# Side-chain changes in a minibinder against an Agaricomycotina glycopeptide

The target is a glycopeptide from Agaricomycotina.

Target sequence: MAYSRIFTALVASAIVFAGVNAESHTVTFVNNCGFGTPLLKANGQTLSTGGSVTFGGSLISAIAFLQTGSCGDNGEGCTLIETTLVNPTSPGSGSSTDISLIPPHSFSVTSGFGYFDGCDGAGADCTDANCPDAFHTSGQTGVQVACQSDNVNLAITFCD

Starting binder sequence: MEYDGIEFFIMFFPTDKTVLFSFKDKDKIYFLRIDAKDINPDSNYEDWEKLMKKALEIAKKKA

The two are predicted to dock like this:
């Protein structure tokens, strides 16, 4: 009669392995300008004022910029970083980041980004109002920088 | 969101009123930014369908 002592170990191990790893993404800032406040915003909410922030899920359609005192509340008049950080679920999904100078945005300070903990070395930098690595009009292609790594992190840089 | 058997990933940027679509059609992955001045996050599927159809038409021209 040894039935009761075997069952407990097997049940616990099966449940523990399912769905354990939650999606996570960290956004960090490096501001080398000596002025301004890095901002990360999504859905009308300020998510960071320069501190590193970790999301326990996806970050969809976020914007970042250096608030110089001359930017609108959503980076109008300033260089904009646009980012989505999401684990890919199918081909063509996943993280995507770009730099935008589409009006009402315009060049303010050197702004860039790079992925880390996945897609290391992929990124862009915009150092002037005519930089090729930014959107200037909606019709452009090849400006987005995609990343298909799970749990990828993003560094956003100003005056770097 | 899906149109014509293709799954579209949608990123909406309200300050310039554009949408960035990401999707796979056949063996290619596309990133297409479309003007969306008449669209907002709570627009119905029919309005989004028009933009996805436009994006797919542009992608087929580039194929």
């Amino acid at each position: 009669m040894a039935y009761s002592r075997i069952f407990t170990a097997l049940v616990a191990s099966a449940i523990v392995f399912a769905g354990v790893n939650a999606e996570s993404h960290t956004v960090t800032f490096v501001n080398n300008c000596g002025f301004g406040t890095p901002l990360l915003k999504a859905n009308g909410q300020t998510l960071s004022t320069g501190g590193s922030v970790t999301f326990g899920g996806s970050l969809i359609s976020a914007i970042a910029f250096l608030q110089t005192g001359s930017c609108g509340d959503n980076g109008e008049g300033c260089t904009l970083i646009e980012t989505t950080l999401v684990n890919p679920t199918s081909p063509g999904s996943g993280s995507s980041t770009d730099i935008s100078l589409i009006p009402p945005h315009s060049f303010s300070v050197t702004s860039g980004f790079g992925y880390f903990d996945g897609c290391d070395g992929a990124g862009a930098d915009c150092t002037d109002a005519n930089c090729p690595d930014a959107f200037h009009t909606s019709g452009q292609t090849g400006v987005q920088v995609a990343c298909q790594s799970d749990n990828v992190n993003l560094a956003i840089t100003f005056c770097d | 969101m899906e149109y014509d058997g293709i799954e579209f990933f949608i990123m909406f940027f309200p300050t310039d009123k554009t949408v960035l679509f990401s999707f796979k059609d056949k063996d290619k992955i596309y990133f297409l930014r479309i003007d969306a001045k008449d669209i907002n996050p709570d627009s119905n599927y029919e309005d989004w369908e028009k933009l996805m159809k436009k994006a797919l038409e542009i992608a087929k021209k580039k194929a």

Every structure and binding outcome described here is predicted by computation, and none has been measured.

## 1. F31S

Binder F31, on strand 4, rests against target Q144 and A146. What follows when F31S replaces its ring with a small polar group?

The change is expected to reduce affinity, so the starting design remains the parent. The variant has no reliably modelled placement on the target. Serine is probably too small to cover the surface that the ring occupies.

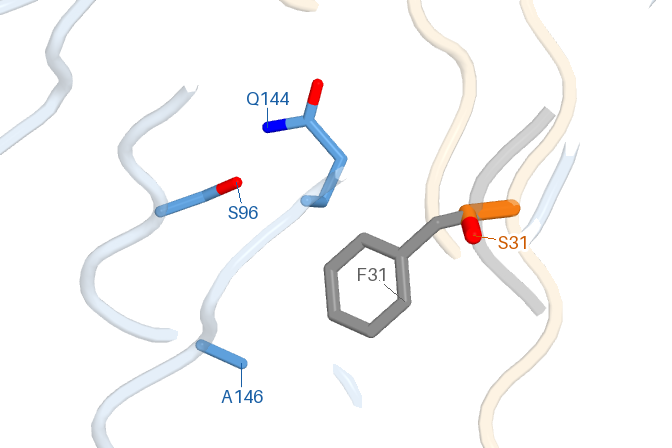
F31S overlaid on the parent's pose, with the old side chain in gray, the new one in orange, and target S96, Q144 and A146 in blue. These views use one predicted model apiece and draw its polar contacts as dashes; the text counts only contacts that most of the models share.

## 2. F9Y/I29V

Binder F9 on strand 2 lies against target loop residues G92 and S93, and binder I29 on strand 4 also meets G92. How does F9Y/I29V fare?

This variant is expected to enhance affinity and becomes the parent. Y9 keeps the ring's contacts and adds a hydrogen bond to target S90, while V29 touches target P91 as well as G92. Either the added hydroxyl or the smaller aliphatic side chain could improve the fit to this loop.

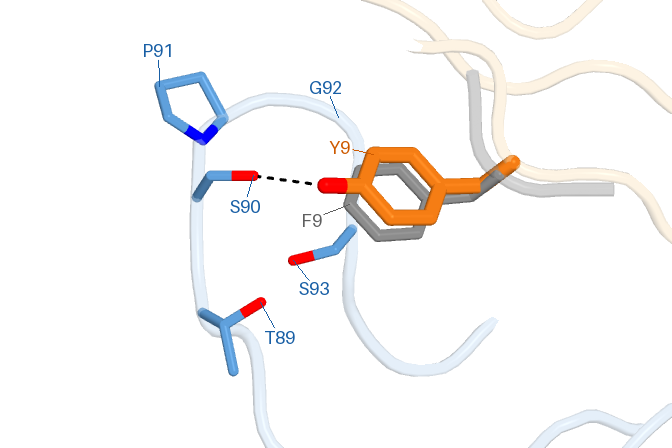
F9Y beside the target stretch from T89 to S93.

## 3. K24I/I34K

On strand 3, binder K24 leans on target P91, whereas binder I34 on strand 4 has no consistent target partner. What does K24I/I34K do?

It is expected to reduce affinity sharply, and neither change is kept. The bound arrangement is too uncertain to assign contacts. A lysine at position 34 may disturb the binder's own hydrophobic packing, but its effect cannot be separated from that of K24I.

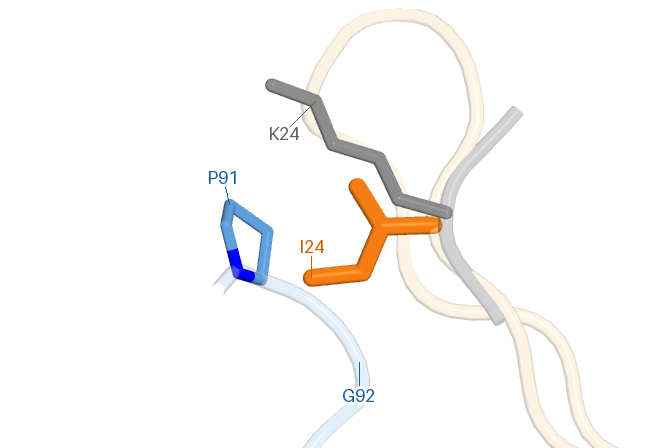
K24I superimposed on the parent's pose, near target P91 and G92.

## 4. F12L

Binder F12, on strand 2, only grazes target S61 in the parent. Does the smaller side chain of F12L matter?

Leucine is expected to reduce affinity here, so the parent stands. No dependable complex emerges, and the marginal contact of F12 does not explain the loss.

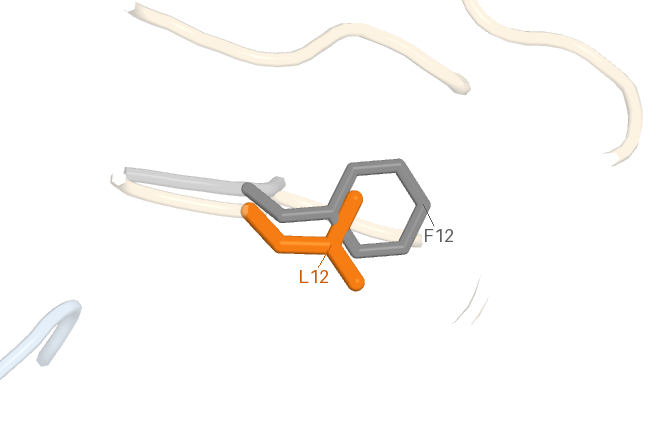
F12L, with no target residue near enough to be drawn.

## 5. L32I

Binder L32, on strand 4, makes glancing contact with target T141. What comes of moving its side-chain branch with L32I?

The change is expected to enhance affinity greatly and is carried forward. I32 still only brushes T141. Elsewhere, binder T15 gains contact with target E76 and P104, and binder F31 with target S96, while hydrogen bonds from T15 to target H105 and from the binder R33 backbone to target G139 disappear. Isoleucine favors strands, so it may help indirectly by adjusting how the sheet sits.

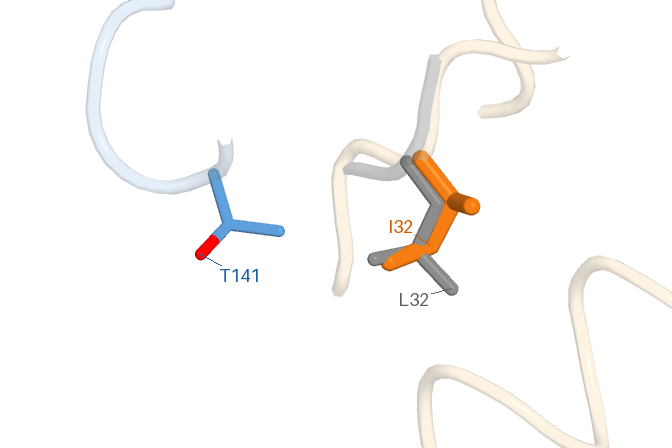
L32I next to target T141.

## 6. K62L

From the binder's helix, K62 reaches target T141. How does the design respond when K62L removes the charge?

Affinity is expected to be much reduced, and K62 stays. Leucine still touches T141, but the binder shifts. Binder V29 meets target Q148, while Y9 loses its hydrogen bond to target S90, and F13 and T15 part from target S61 and E76, respectively. A flexible, charged side chain may suit this polar spot better.

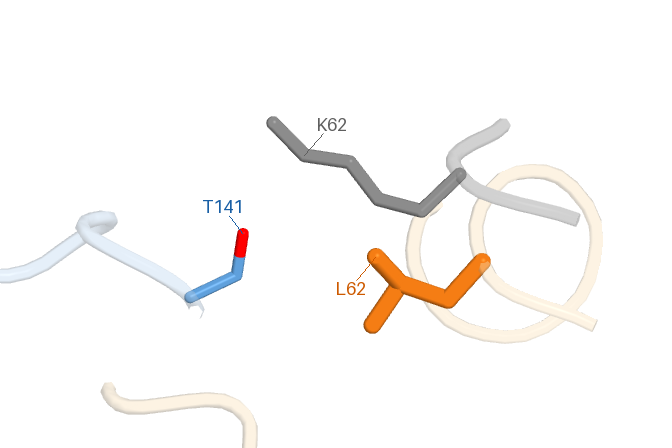
K62L alongside target T141.

## 7. Y9F/D16I

Binder Y9 hydrogen-bonds to target S90 and covers G92 and S93. Binder loop residue D16 touches target I102 and sits near the similarly charged E82. What is the effect of Y9F/D16I?

Together they are expected to reduce affinity substantially, and both are dropped. I16 contacts target I63, L80, E82 and H105, but F9 retains only S93, and binder T15 and L20 lose contacts too. Any relief of charge repulsion seems outweighed by the missing hydroxyl, a rearranged binder loop, or both.

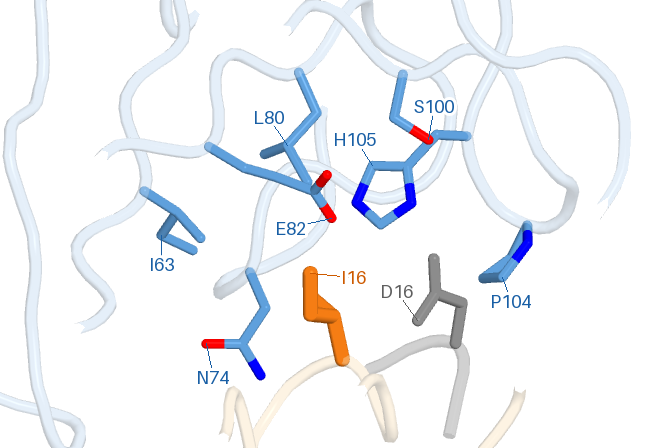
D16I among target residues including I63, L80, E82 and H105.

## 8. K24F

Binder K24 sits against target P91. What happens when K24F puts an aromatic ring there?

Phenylalanine is expected to enhance affinity, and this variant becomes the parent. The partner is still P91. Aromatic faces often stack well on proline, so the ring probably makes more of that contact than a flexible lysine does.

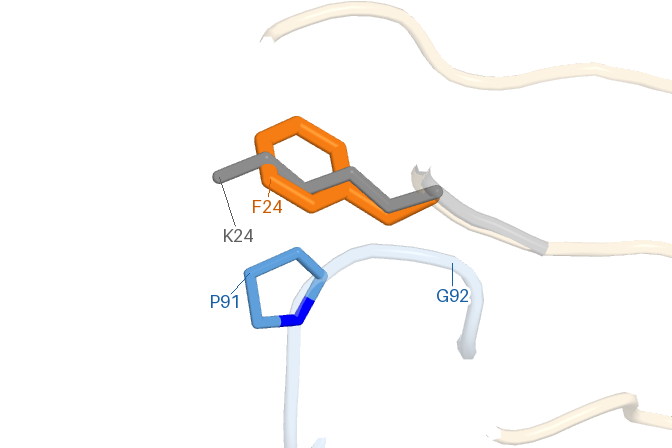
K24F with target P91 and G92.

## 9. F24S/F31L

Binder F24 meets target P91, and binder F31 spans target S96, Q144 and A146. Where does F24S/F31L leave the design?

The pair is expected to reduce affinity steeply, leaving the parent in place. S24 still reaches P91, but L31 holds only Q144, and binder T15 trades target N74 for H105. Both smaller side chains likely bury less surface, though their shares of the loss are unknown.

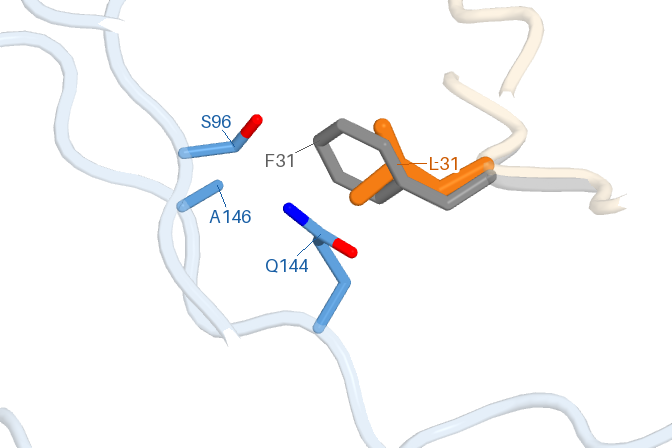
F31L near target S96, Q144 and A146.

## 10. F13V/R33Y

Binder F13 on strand 2 contacts target S61 and E82. Binder R33 on strand 4 forms salt bridges with target E82 and D98 and lies against I102, F135 and S138. How does F13V/R33Y compare?

This variant is expected to reduce affinity severely and is set aside. Its position on the target cannot be modelled with confidence. Tyrosine lacks the charge to pair with the acidic residues, and valine has less reach than phenylalanine, so either change could be responsible.

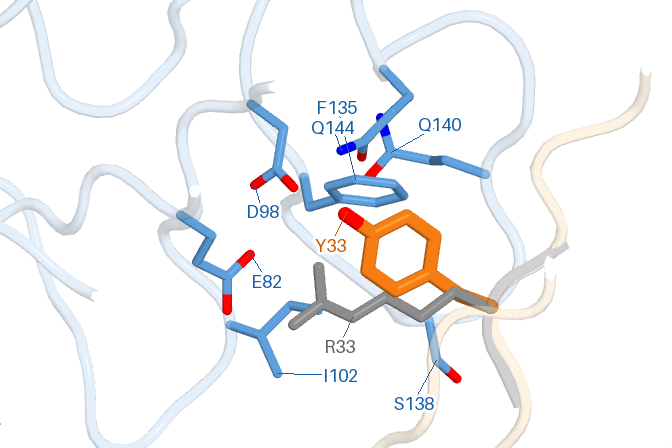
R33Y placed on the parent's pose, amid target residues including E82, D98, I102, F135 and S138.

## 11. S22H/F24L

On strand 3, binder S22 hydrogen-bonds to the backbone of target G92, while binder F24 rests on target P91. What does S22H/F24L bring?

Greatly reduced affinity is expected, so the parent is retained. H22 preserves the backbone bond and touches target S93, while L24 moves from P91 to G92 and S93. Binder Y9 switches its hydrogen bond from target S90 to T89, and binder E7 bonds to S90. A bulkier residue 22 or the loss of the ring at 24 may misalign the sheet and the target loop.

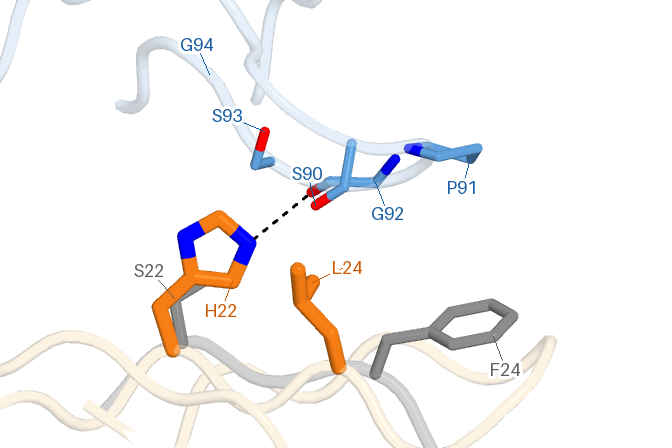
S22H and F24L along target residues S90 to G94.

## 12. F12L/D25Y

Binder F12 skims target S61, and binder D25 on strand 3 makes no lasting target contact. What results from F12L/D25Y?

The combination is expected to enhance affinity, and both changes pass into the parent. L12 makes a backbone hydrogen bond to S61, binder K62 settles against target T141, and Y25 finds no steady partner. F12L alone is unfavorable in variant 4, so the difference may come from D25Y or from the I32 and F24 now present. The contacts do not settle which.

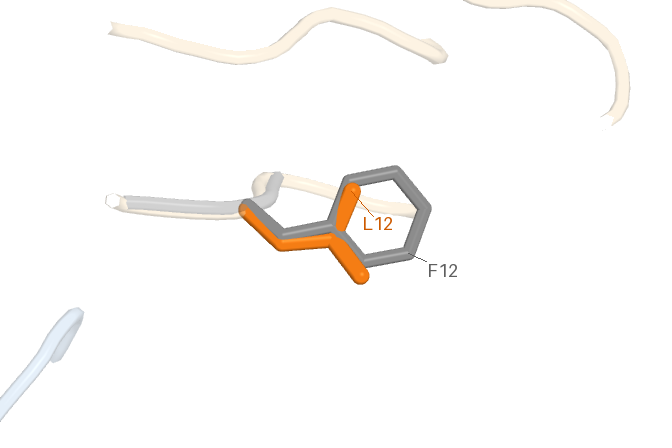
F12L, with no target residue within drawing distance.

## 13. M11V

Binder M11 extends from strand 2 to T84 on a target strand. How does the shorter, branched side chain of M11V perform?

It is expected to reduce affinity by a wide margin, and M11 is kept. V11 touches target S61 instead of T84, while binder L12 loses its backbone bond to S61 and binder F13 loses contact with the same residue. Methionine's length and flexibility probably let it reach T84 without displacing its neighbors.

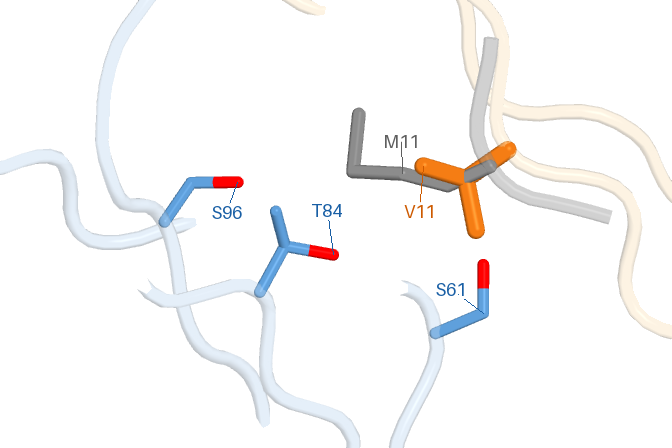
M11V with target S61, T84 and S96.

## 14. L12F/S22Y

Binder L12 has a backbone hydrogen bond to target S61, and binder S22 bonds to the backbone of target G92. What if L12F/S22Y makes both aromatic?

These changes are expected to reduce affinity strongly and are not adopted. F12 keeps the S61 bond, while Y22 lies on target S93 and S96 and bonds to the G94 backbone. However, binder F13, L20 and F31 lose target S61, Q144 and S96, respectively. As in variant 11, bulk at position 22 may wedge the surfaces apart, although neither variant tests that alone.

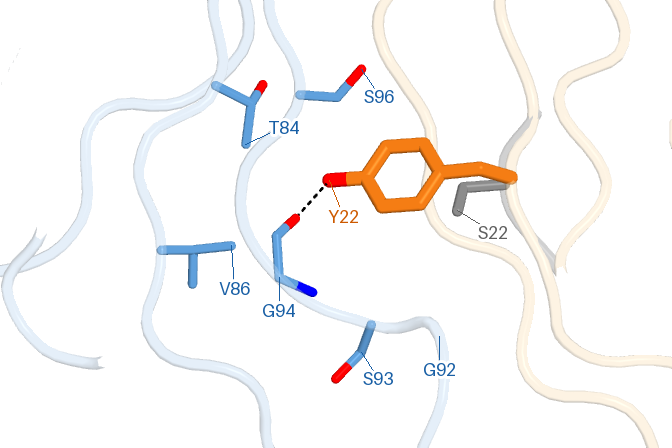
S22Y among target residues including G92, S93, G94 and S96.

## 15. F13T

The ring of binder F13 lies across target S61 and E82. What is the result of placing a hydroxyl there with F13T?

Threonine is expected to reduce affinity greatly, so F13 remains. T13 touches and hydrogen-bonds to E82 but no longer covers S61, and binder L20, F31 and K62 lose target Q144, S96 and T141, respectively. The new bond apparently cannot replace the broad support of the ring.

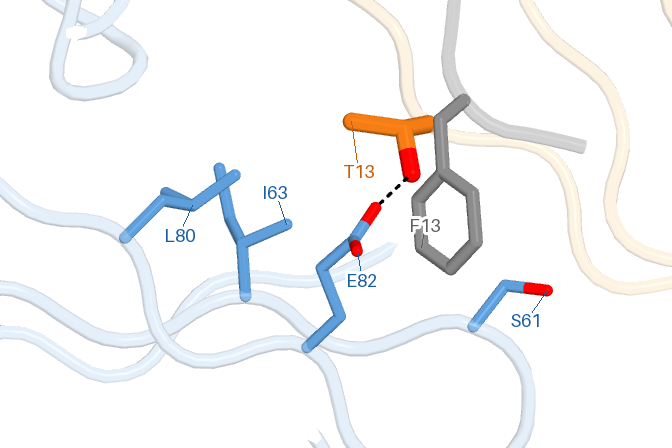
F13T beside target S61, I63, L80 and E82.

## 16. F23S/F24V

On strand 3, binder F23 scarcely reaches target G92, and binder F24 lies on target P91. How does F23S/F24V turn out?

The variant is expected to reduce affinity and is not carried forward. S23 has no persistent target contact, while V24 still meets P91. Valine may cover the proline less well, or losing F23 may loosen the binder's own packing.

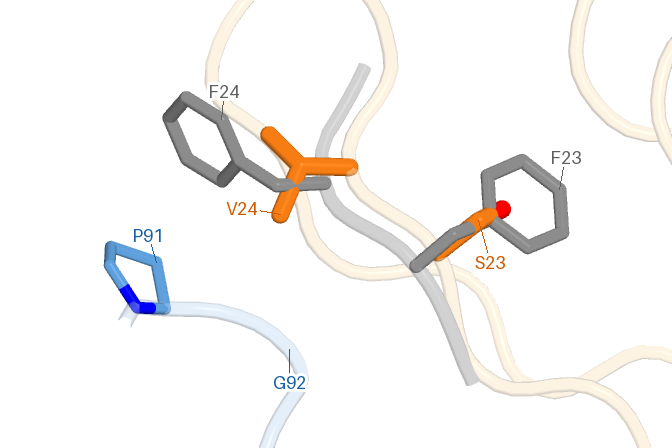
F23S and F24V near target P91 and G92.

## What the predictions favor

The best design is variant 12, which carries F9Y/F12L/K24F/D25Y/I29V/L32I. Its interface is confidently modelled, and its changes together are expected to enhance affinity greatly over the start.

Final binder sequence: MEYDGIEFYIMLFPTDKTVLFSFFYKDKVYFIRIDAKDINPDSNYEDWEKLMKKALEIAKKKA

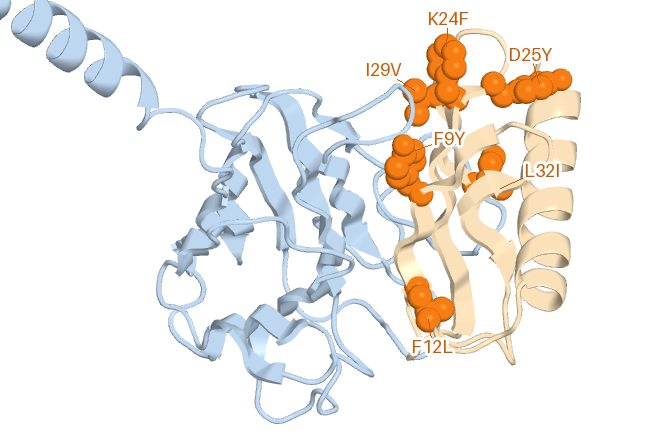
The final complex, with the target in pale blue, the binder in pale orange and the side chains that differ from the start as orange spheres.

Along the target's S90 to S93 loop, the predictions favor a binder sheet with an aromatic ring at position 24 against target P91. They also lean toward tyrosine at 9, a small hydrogen-bonding serine at 22 and valine at 29, though these preferences come from paired changes.

Across the rest of the site, they favor long, flexible M11 on target T84, the ring of F13 over target S61 and E82, and the ring of F31 over target S96, Q144 and A146. Binder R33, never changed alone, supplies a positive charge for target E82 and D98. Near target T141, the binder does better with isoleucine at 32 and lysine at 62 than with leucine at either. Binder L12 is favored only in the later parent and together with Y25.

The predictions argue against shrinking binder positions 11, 13 or 31 and, less directly, against bulk at 22, lysine at 34 or loss of the charge at 33. A new hydrogen bond or extra local packing is a poor trade when it costs established contacts elsewhere on the sheet.